# Minibinder substitutions against an NTF2 family protein

The surface covered by the binder spanned a helix, the neighbouring strands and several loops of a nuclear transport factor 2 (NTF2) family protein from Alphaproteobacteria. All structures and effects described here were computed, and none was measured.

Target sequence: MPDNTVAENVRAAVQFYLDALYFGDVEGFRAVFHPRAQLYSATDGKLVNLNVNAYLDLVANRPSPQEKGDERQDEILALSVASPTTAHARVRDVYLPKRFIDDLTFVLVDGKWQIVSKVWHFDL

Starting binder, 79 residues: MKLGLQDDDVQEYIRQGKKKEAKKKLKELYEAFLIIDKGSLSKKEKKKFKKAYKAGLKEIDKLVAKAKKSGKSSSKKKQ

Predicted starting complex, target first:
Amino acid sequence: MPDNTVAENVRAAVQFYLDALYFGDVEGFRAVFHPRAQLYSATDGKLVNLNVNAYLDLVANRPSPQEKGDERQDEILALSVASPTTAHARVRDVYLPKRFIDDLTFVLVDGKWQIVSKVWHFDL
Amino acid sequence: MKLGLQDDDVQEYIRQGKKKEAKKKLKELYEAFLIIDKGSLSKKEKKKFKKAYKAGLKEIDKLVAKAKKSGKSSSKKKQ
């Protein structure tokens, strides 16, 4: 299968995001999210919307999965690079007992793949 | 820990001397976080998170008072 540098760069950004999740790495999130990114969920039927800085406050004020002793269970379920400047990834991750599906939309801005949208659902 | 340390909107309200608005934003963040972590937080973790929220409210009081004494908002009071 032909791999191009673009797909490998997007995959690296997704792995970086998953690492930031597991370690609760606030500065890592700040690096991989575009500052104007928006985060959404309606797991219980009501819309939750956070900007990046609100999400960073949450991360800073709770234990990380690593600090909680969660077994790392993340996985890239799908990765698509449909154009020179757009990509999407679907990932699985955990904040036990919650198990998440995250849909991430990336754009290429100033040579860097950054998340502009995160949409999530979790199950118990 | 103090909720609100990362949030630019809270910090901007503090810089403007807008204590009520800063606290309202912090409360909205706290309530959103309870929804986001629904089912994941033990009683102990919820208590710790509530303490972080209360600490954030106290920090807002302190920082807004400091901003007003420094005169950063004095010209805005006249305008």

The starting binder, which the model could not place reliably on the target, served as the first lead. Each mutant was built on the current lead and compared with it. Substitutions always refer to the binder.

## L29F/F49L

With L29F/F49L, the binder was expected to bind less tightly. The pair added an aromatic ring to helix 2 and removed one from helix 3. Placement stayed uncertain, so contacts could not explain the decline.

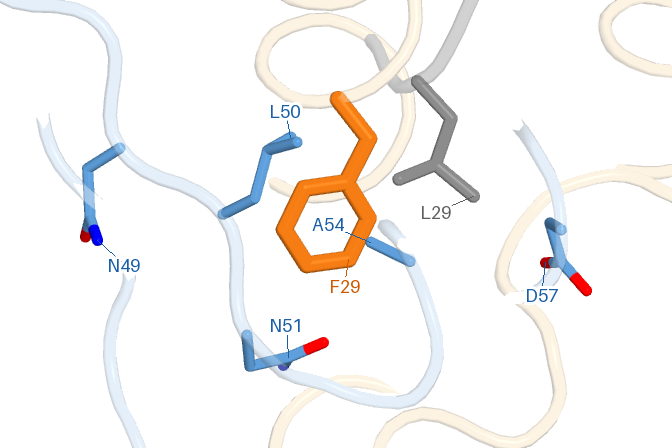
L29F near target L50, N51 and A54, with the old side chain in gray, the new one in orange and target residues in blue. The close-ups each come from a single predicted structure, whose polar contacts are dashed; only those that persist from model to model count as bonds in the text.

## M1E/I36L

M1E/I36L was evaluated for binding, and the prediction was unfavorable. It put an acid at the N-terminus and moved a side-chain branch in helix 2. Without a dependable pose, neither substitution could be singled out.

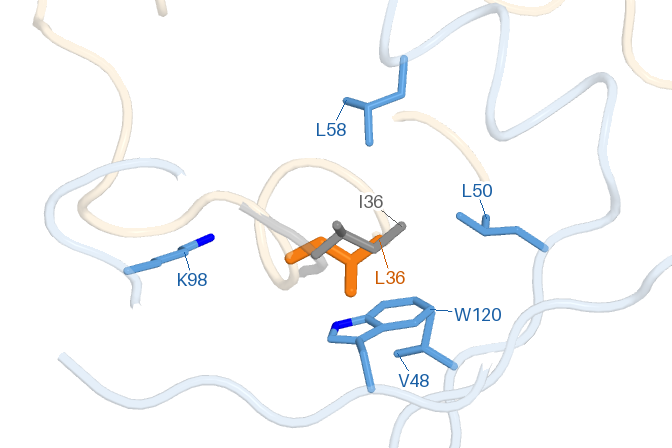
I36L with target V48, L50, L58, K98 and W120.

## L3F/D7N

For L3F/D7N, the model expected binding to fall. The N-terminal loop gained an aromatic ring and lost a negative charge, and the binder still had no settled position.

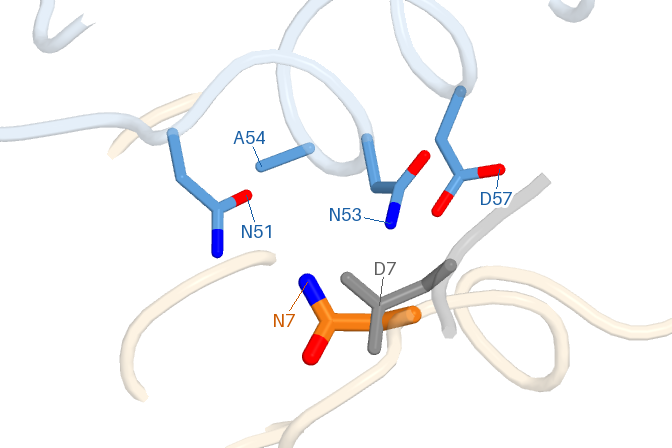
D7N with target N51, N53, A54 and D57.

## I35E/I36L

I35E/I36L pushed predicted binding downward. Adjacent isoleucines in helix 2 became an acid and a leucine, making that stretch less hydrophobic. No trustworthy interface emerged to show whether this was the cause.

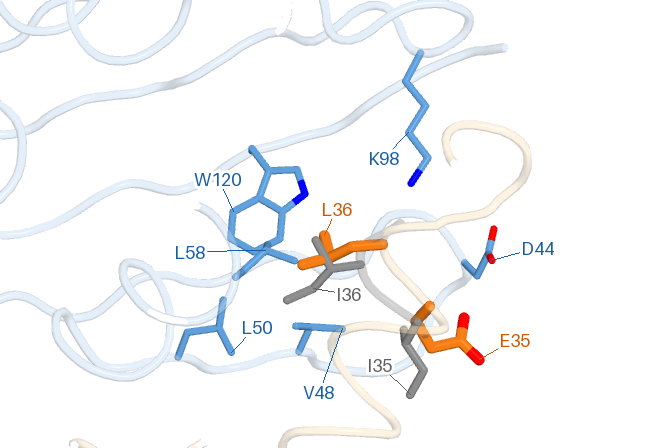
I35E/I36L with target D44, V48, L50, L58, K98 and W120.

## F33Q/E45F

Engineered into the current lead, F33Q/E45F loosened modelled binding. Helix 2 traded a ring for a polar amide, while helix 3 traded an acid for a ring. The docking remained unresolved.

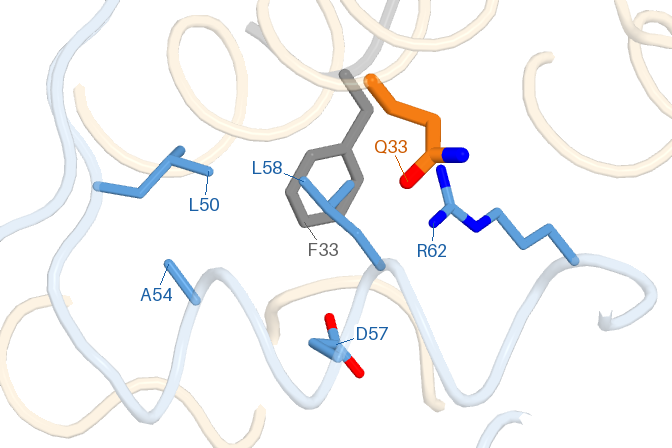
F33Q with target L50, A54, D57, L58 and R62.

## D7K

The D7K mutant was predicted to bind less strongly than the current lead. Reversing this charge in the N-terminal loop was unfavorable on its own, although no contact could be assigned to either residue.

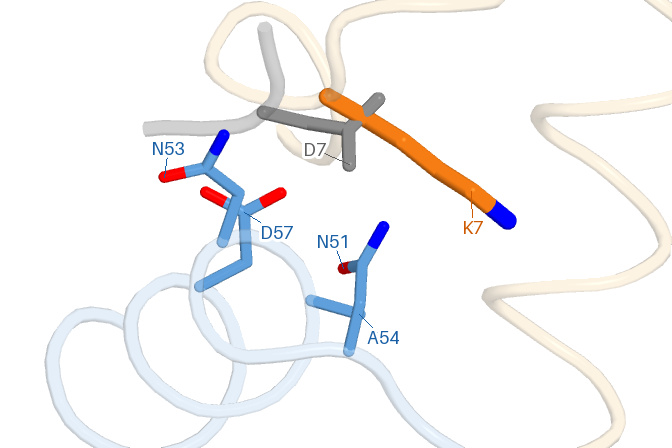
D7K with target N51, N53, A54 and D57.

## F33I

With F33I, the binder was expected to bind less tightly. Isoleucine kept this helix 2 site hydrophobic, so the size or shape of the ring may have mattered, but the pose was too uncertain to tell.

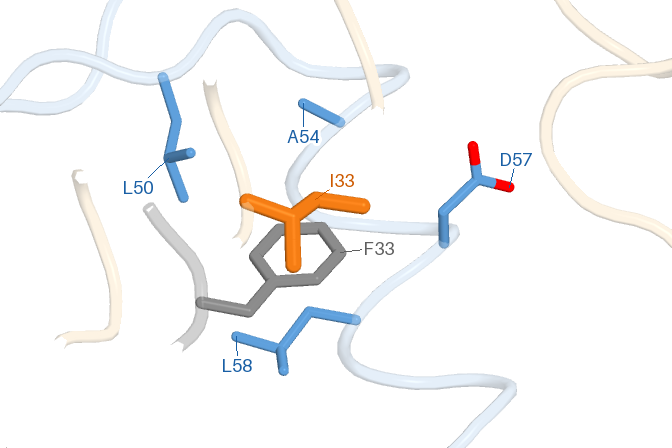
F33I with target L50, A54, D57 and L58.

## L3A/Q6E

The computed verdict on L3A/Q6E was unfavorable. The pair trimmed a hydrophobic side chain and added an acid in the N-terminal loop, without establishing a reliable interface.

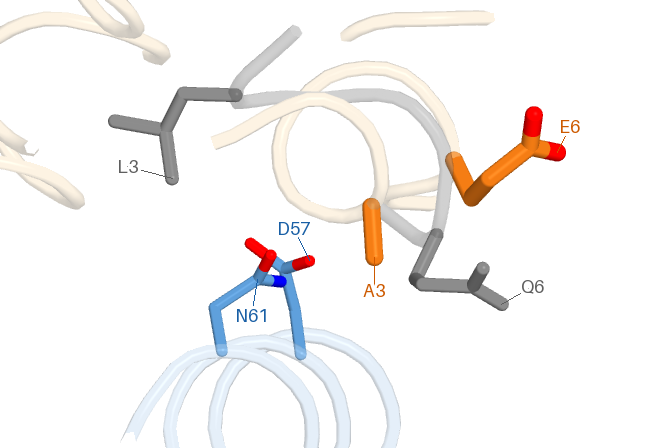
L3A/Q6E with target D57 and N61, the old binder overlaid on the new pose.

## L29I

For L29I, the model expected binding to hold about level. This conservative exchange in helix 2 left the binder unplaced, and the starting sequence remained the lead.

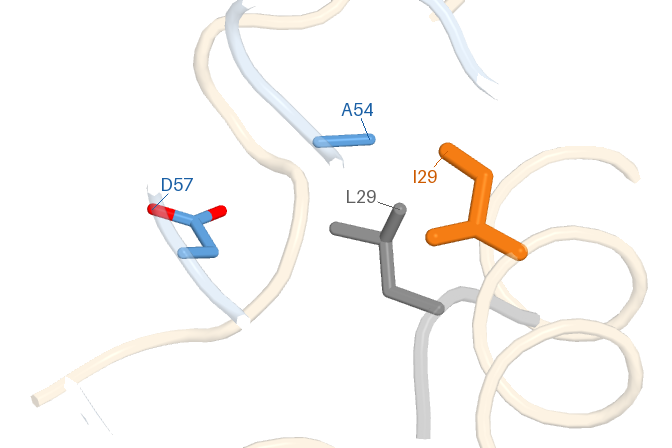
L29I with target A54 and D57.

## G4H/F33I

G4H/F33I moved predicted binding downward. It replaced a flexible loop glycine and again removed the helix 2 ring, with placement still in doubt. Since F33I had been unfavorable alone, the effect of G4H was unclear.

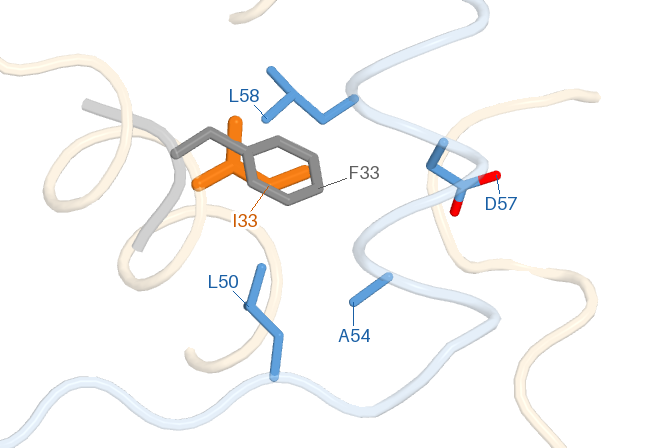
F33I, from the G4H/F33I mutant, with target L50, A54, D57 and L58.

## Q6K

Introduced into the current lead, Q6K roughly preserved modelled binding. A long, positive side chain at this loop position did not settle the pose, and it was not kept.

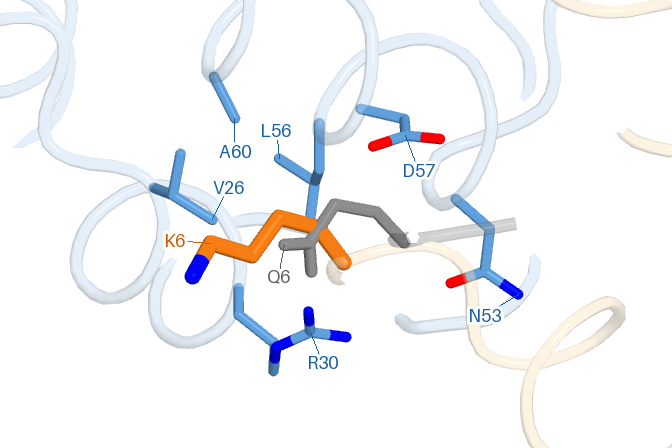
Q6K with target V26, R30, N53, L56, D57 and A60.

## Q6N/A52S

The Q6N/A52S mutant was predicted to bind far more strongly than the current lead, and it took over that role. The binder now had a well-defined position. N6, in the N-terminal loop, lay against D57 on the target helix and hydrogen-bonded to it through both backbone and side chain. S52, in helix 3, had no stable contact with the target.

A short amide may suit this acid because it can donate a hydrogen bond close to the backbone. That would fit the lack of benefit from the longer lysine or from the glutamate-containing pair. However, neither Q6N nor A52S was tested alone, so the gain belonged to both together.

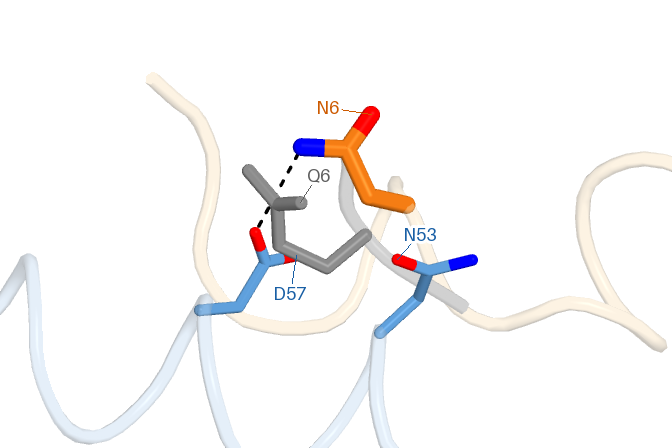
Q6N with target N53 and D57, the old binder overlaid on the new pose.

## K38R

With K38R, the binder was expected to bind more tightly. In the loop after helix 2, lysine had only grazed target D44, K98, F122 and L124. Arginine formed a salt bridge with D44 and rested against F122, while binder E45 gained contact with target P63.

The charge was unchanged, so the benefit probably came from the reach and flat guanidinium group of arginine, which can pair with an acid while lying beside an aromatic ring. K38R was carried forward.

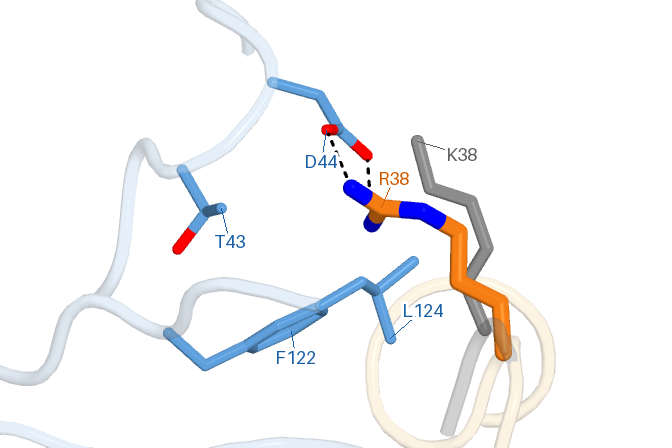
K38R with target T43, D44, F122 and L124.

## L3N

L3N was assessed next, and the prediction was strongly unfavorable. Leucine in the N-terminal loop had leaned on target N61. Asparagine kept that contact and added a hydrogen bond to the backbone of target L58, but binder F33 lost its contact with target A54, and binder D37 no longer packed against target R62.

The leucine may have helped seat helix 2, a role that an extra hydrogen bond could not replace. L3 was retained.

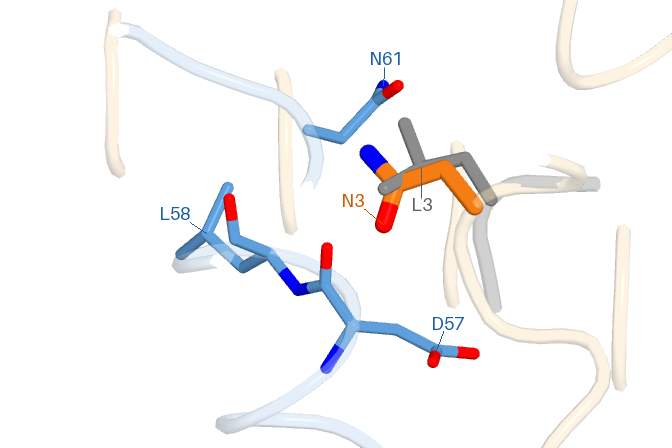
L3N with target D57, L58 and N61.

## M1S/L26M

For M1S/L26M, the model expected binding to rise. The terminal methionine had simply rested on target N61, whereas serine hydrogen-bonded to target D57 and, through its backbone, to N61. Binder S52 also gained a hydrogen bond to N61. Position 26, in helix 2, had no lasting target contact as either residue.

A small hydroxyl side chain plausibly suited this polar face, though an indirect contribution from L26M could not be excluded. Both substitutions entered the lead.

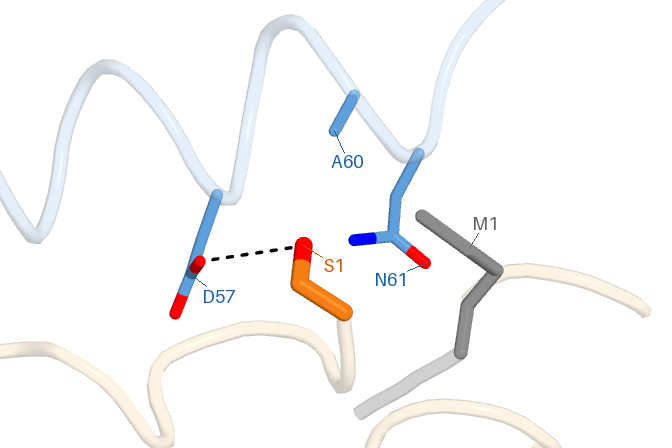
M1S with target D57, A60 and N61, the old binder overlaid on the new pose.

## I36L

I36L on its own pushed predicted binding downward. Isoleucine in helix 2 had nestled against target V48, L50, L58 and W120. Leucine kept the W120 contact and the backbone hydrogen bond to target K98, but lost the aliphatic partners. Next door, binder D37 lost its salt bridges to target R62 and K98.

These side chains are isomers, so the hydrophobic patch apparently favored the beta-branched shape. Both earlier pairs containing I36L had also fared worse, and I36 stayed.

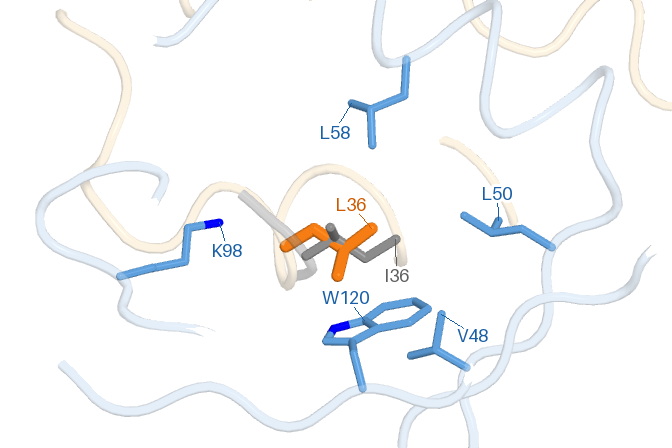
I36L with target V48, L50, L58, K98 and W120.

## D8E/L29Y

Engineered into the current lead, D8E/L29Y greatly loosened modelled binding. D8, in helix 1, had lain against target N51 and hydrogen-bonded to target N53, while L29, in helix 2, had only brushed target L50 and A54. The mutant could no longer be placed reliably.

The longer acid may have disturbed the hydrogen bond, or the ring may have crowded the interface, in keeping with the earlier L29F pair. The two effects could not be separated, and neither substitution was kept.

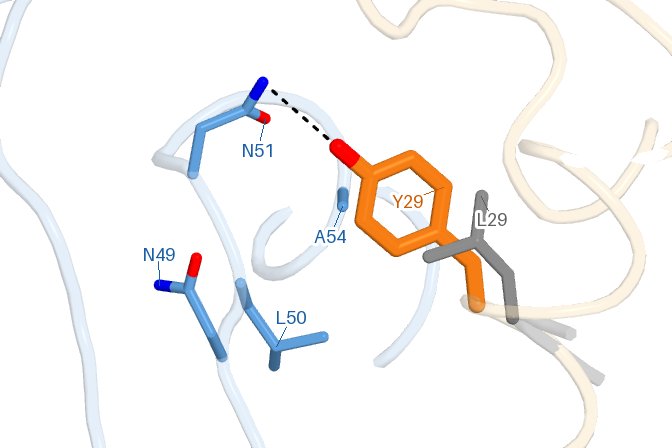
L29Y with target N49, L50, N51 and A54.

## L3Y/D7A

The L3Y/D7A mutant was predicted to bind far less strongly than the current lead. L3 had by now been touching target L58 and N61; tyrosine kept L58 but met D57 in place of N61. Alanine at loop position 7 still touched target A54 but lost the aspartate's hydrogen bond to target N51.

Elsewhere, binder S1 lost its backbone bond to target N61, and binder F33 came away from target L50 and A54. New contacts from binder D9, L29 and I35 to target N51, A54 and K46, respectively, did not compensate. The loop had probably shifted, through either substitution or both, and the lead was unchanged.

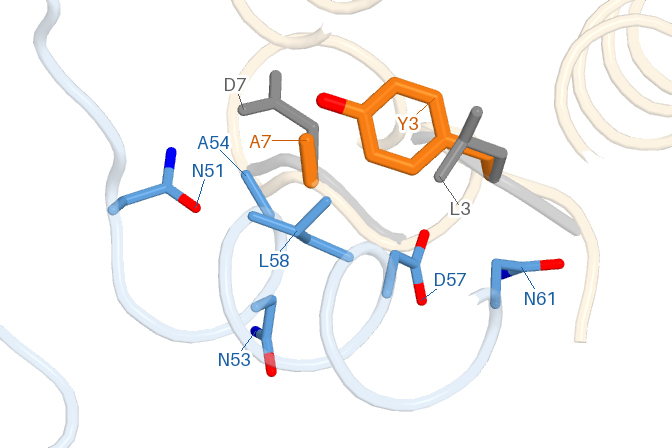
L3Y/D7A with target N51, N53, A54, D57, L58 and N61.

## What the predictions favored for this target

The best design was M1S/Q6N/L26M/K38R/A52S. It had a confidently modelled interface and was predicted to bind far better than the starting binder.

Final binder: SKLGLNDDDVQEYIRQGKKKEAKKKMKELYEAFLIIDRGSLSKKEKKKFKKSYKAGLKEIDKLVAKAKKSGKSSSKKKQ

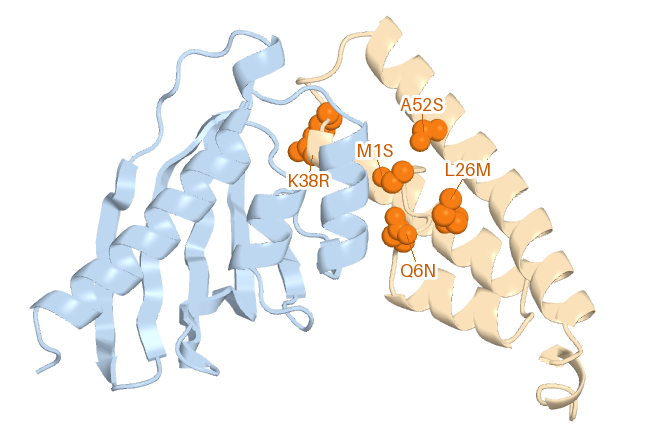
The whole final complex, with the target in pale blue, the binder in pale orange and side chains that differ from the start as orange spheres.

Along the target helix, the predictions favored short polar side chains and accessible backbone. Target D57 hydrogen-bonded with binder S1 and N6 and with the backbone of G4 and L5, while target N61 bonded with S1 and S52. Binder D7 and D8 supplied short acids for target N51 and N53.

The hydrophobic patch favored particular shapes: isoleucine at binder 36 against target V48, L50, L58 and W120, and phenylalanine at 33 against L50, A54 and L58. Binder L3 and F49 also covered target L58. Around this patch, arginine at binder 38 paired with target D44 beside F122, binder D37 bridged to target R62 and K98, and binder S40 bonded to the backbone of target Y95 and L96.

The predictions argued against replacing binder L3, D7, F33 or I36, even with a similar residue, although the evidence for D7 and F33 came from poorly placed or double mutants. Aromatic rings at position 29 were also suspect, but were tried only in pairs. New contacts were not worth gaining when they came with a loss of packing by F33.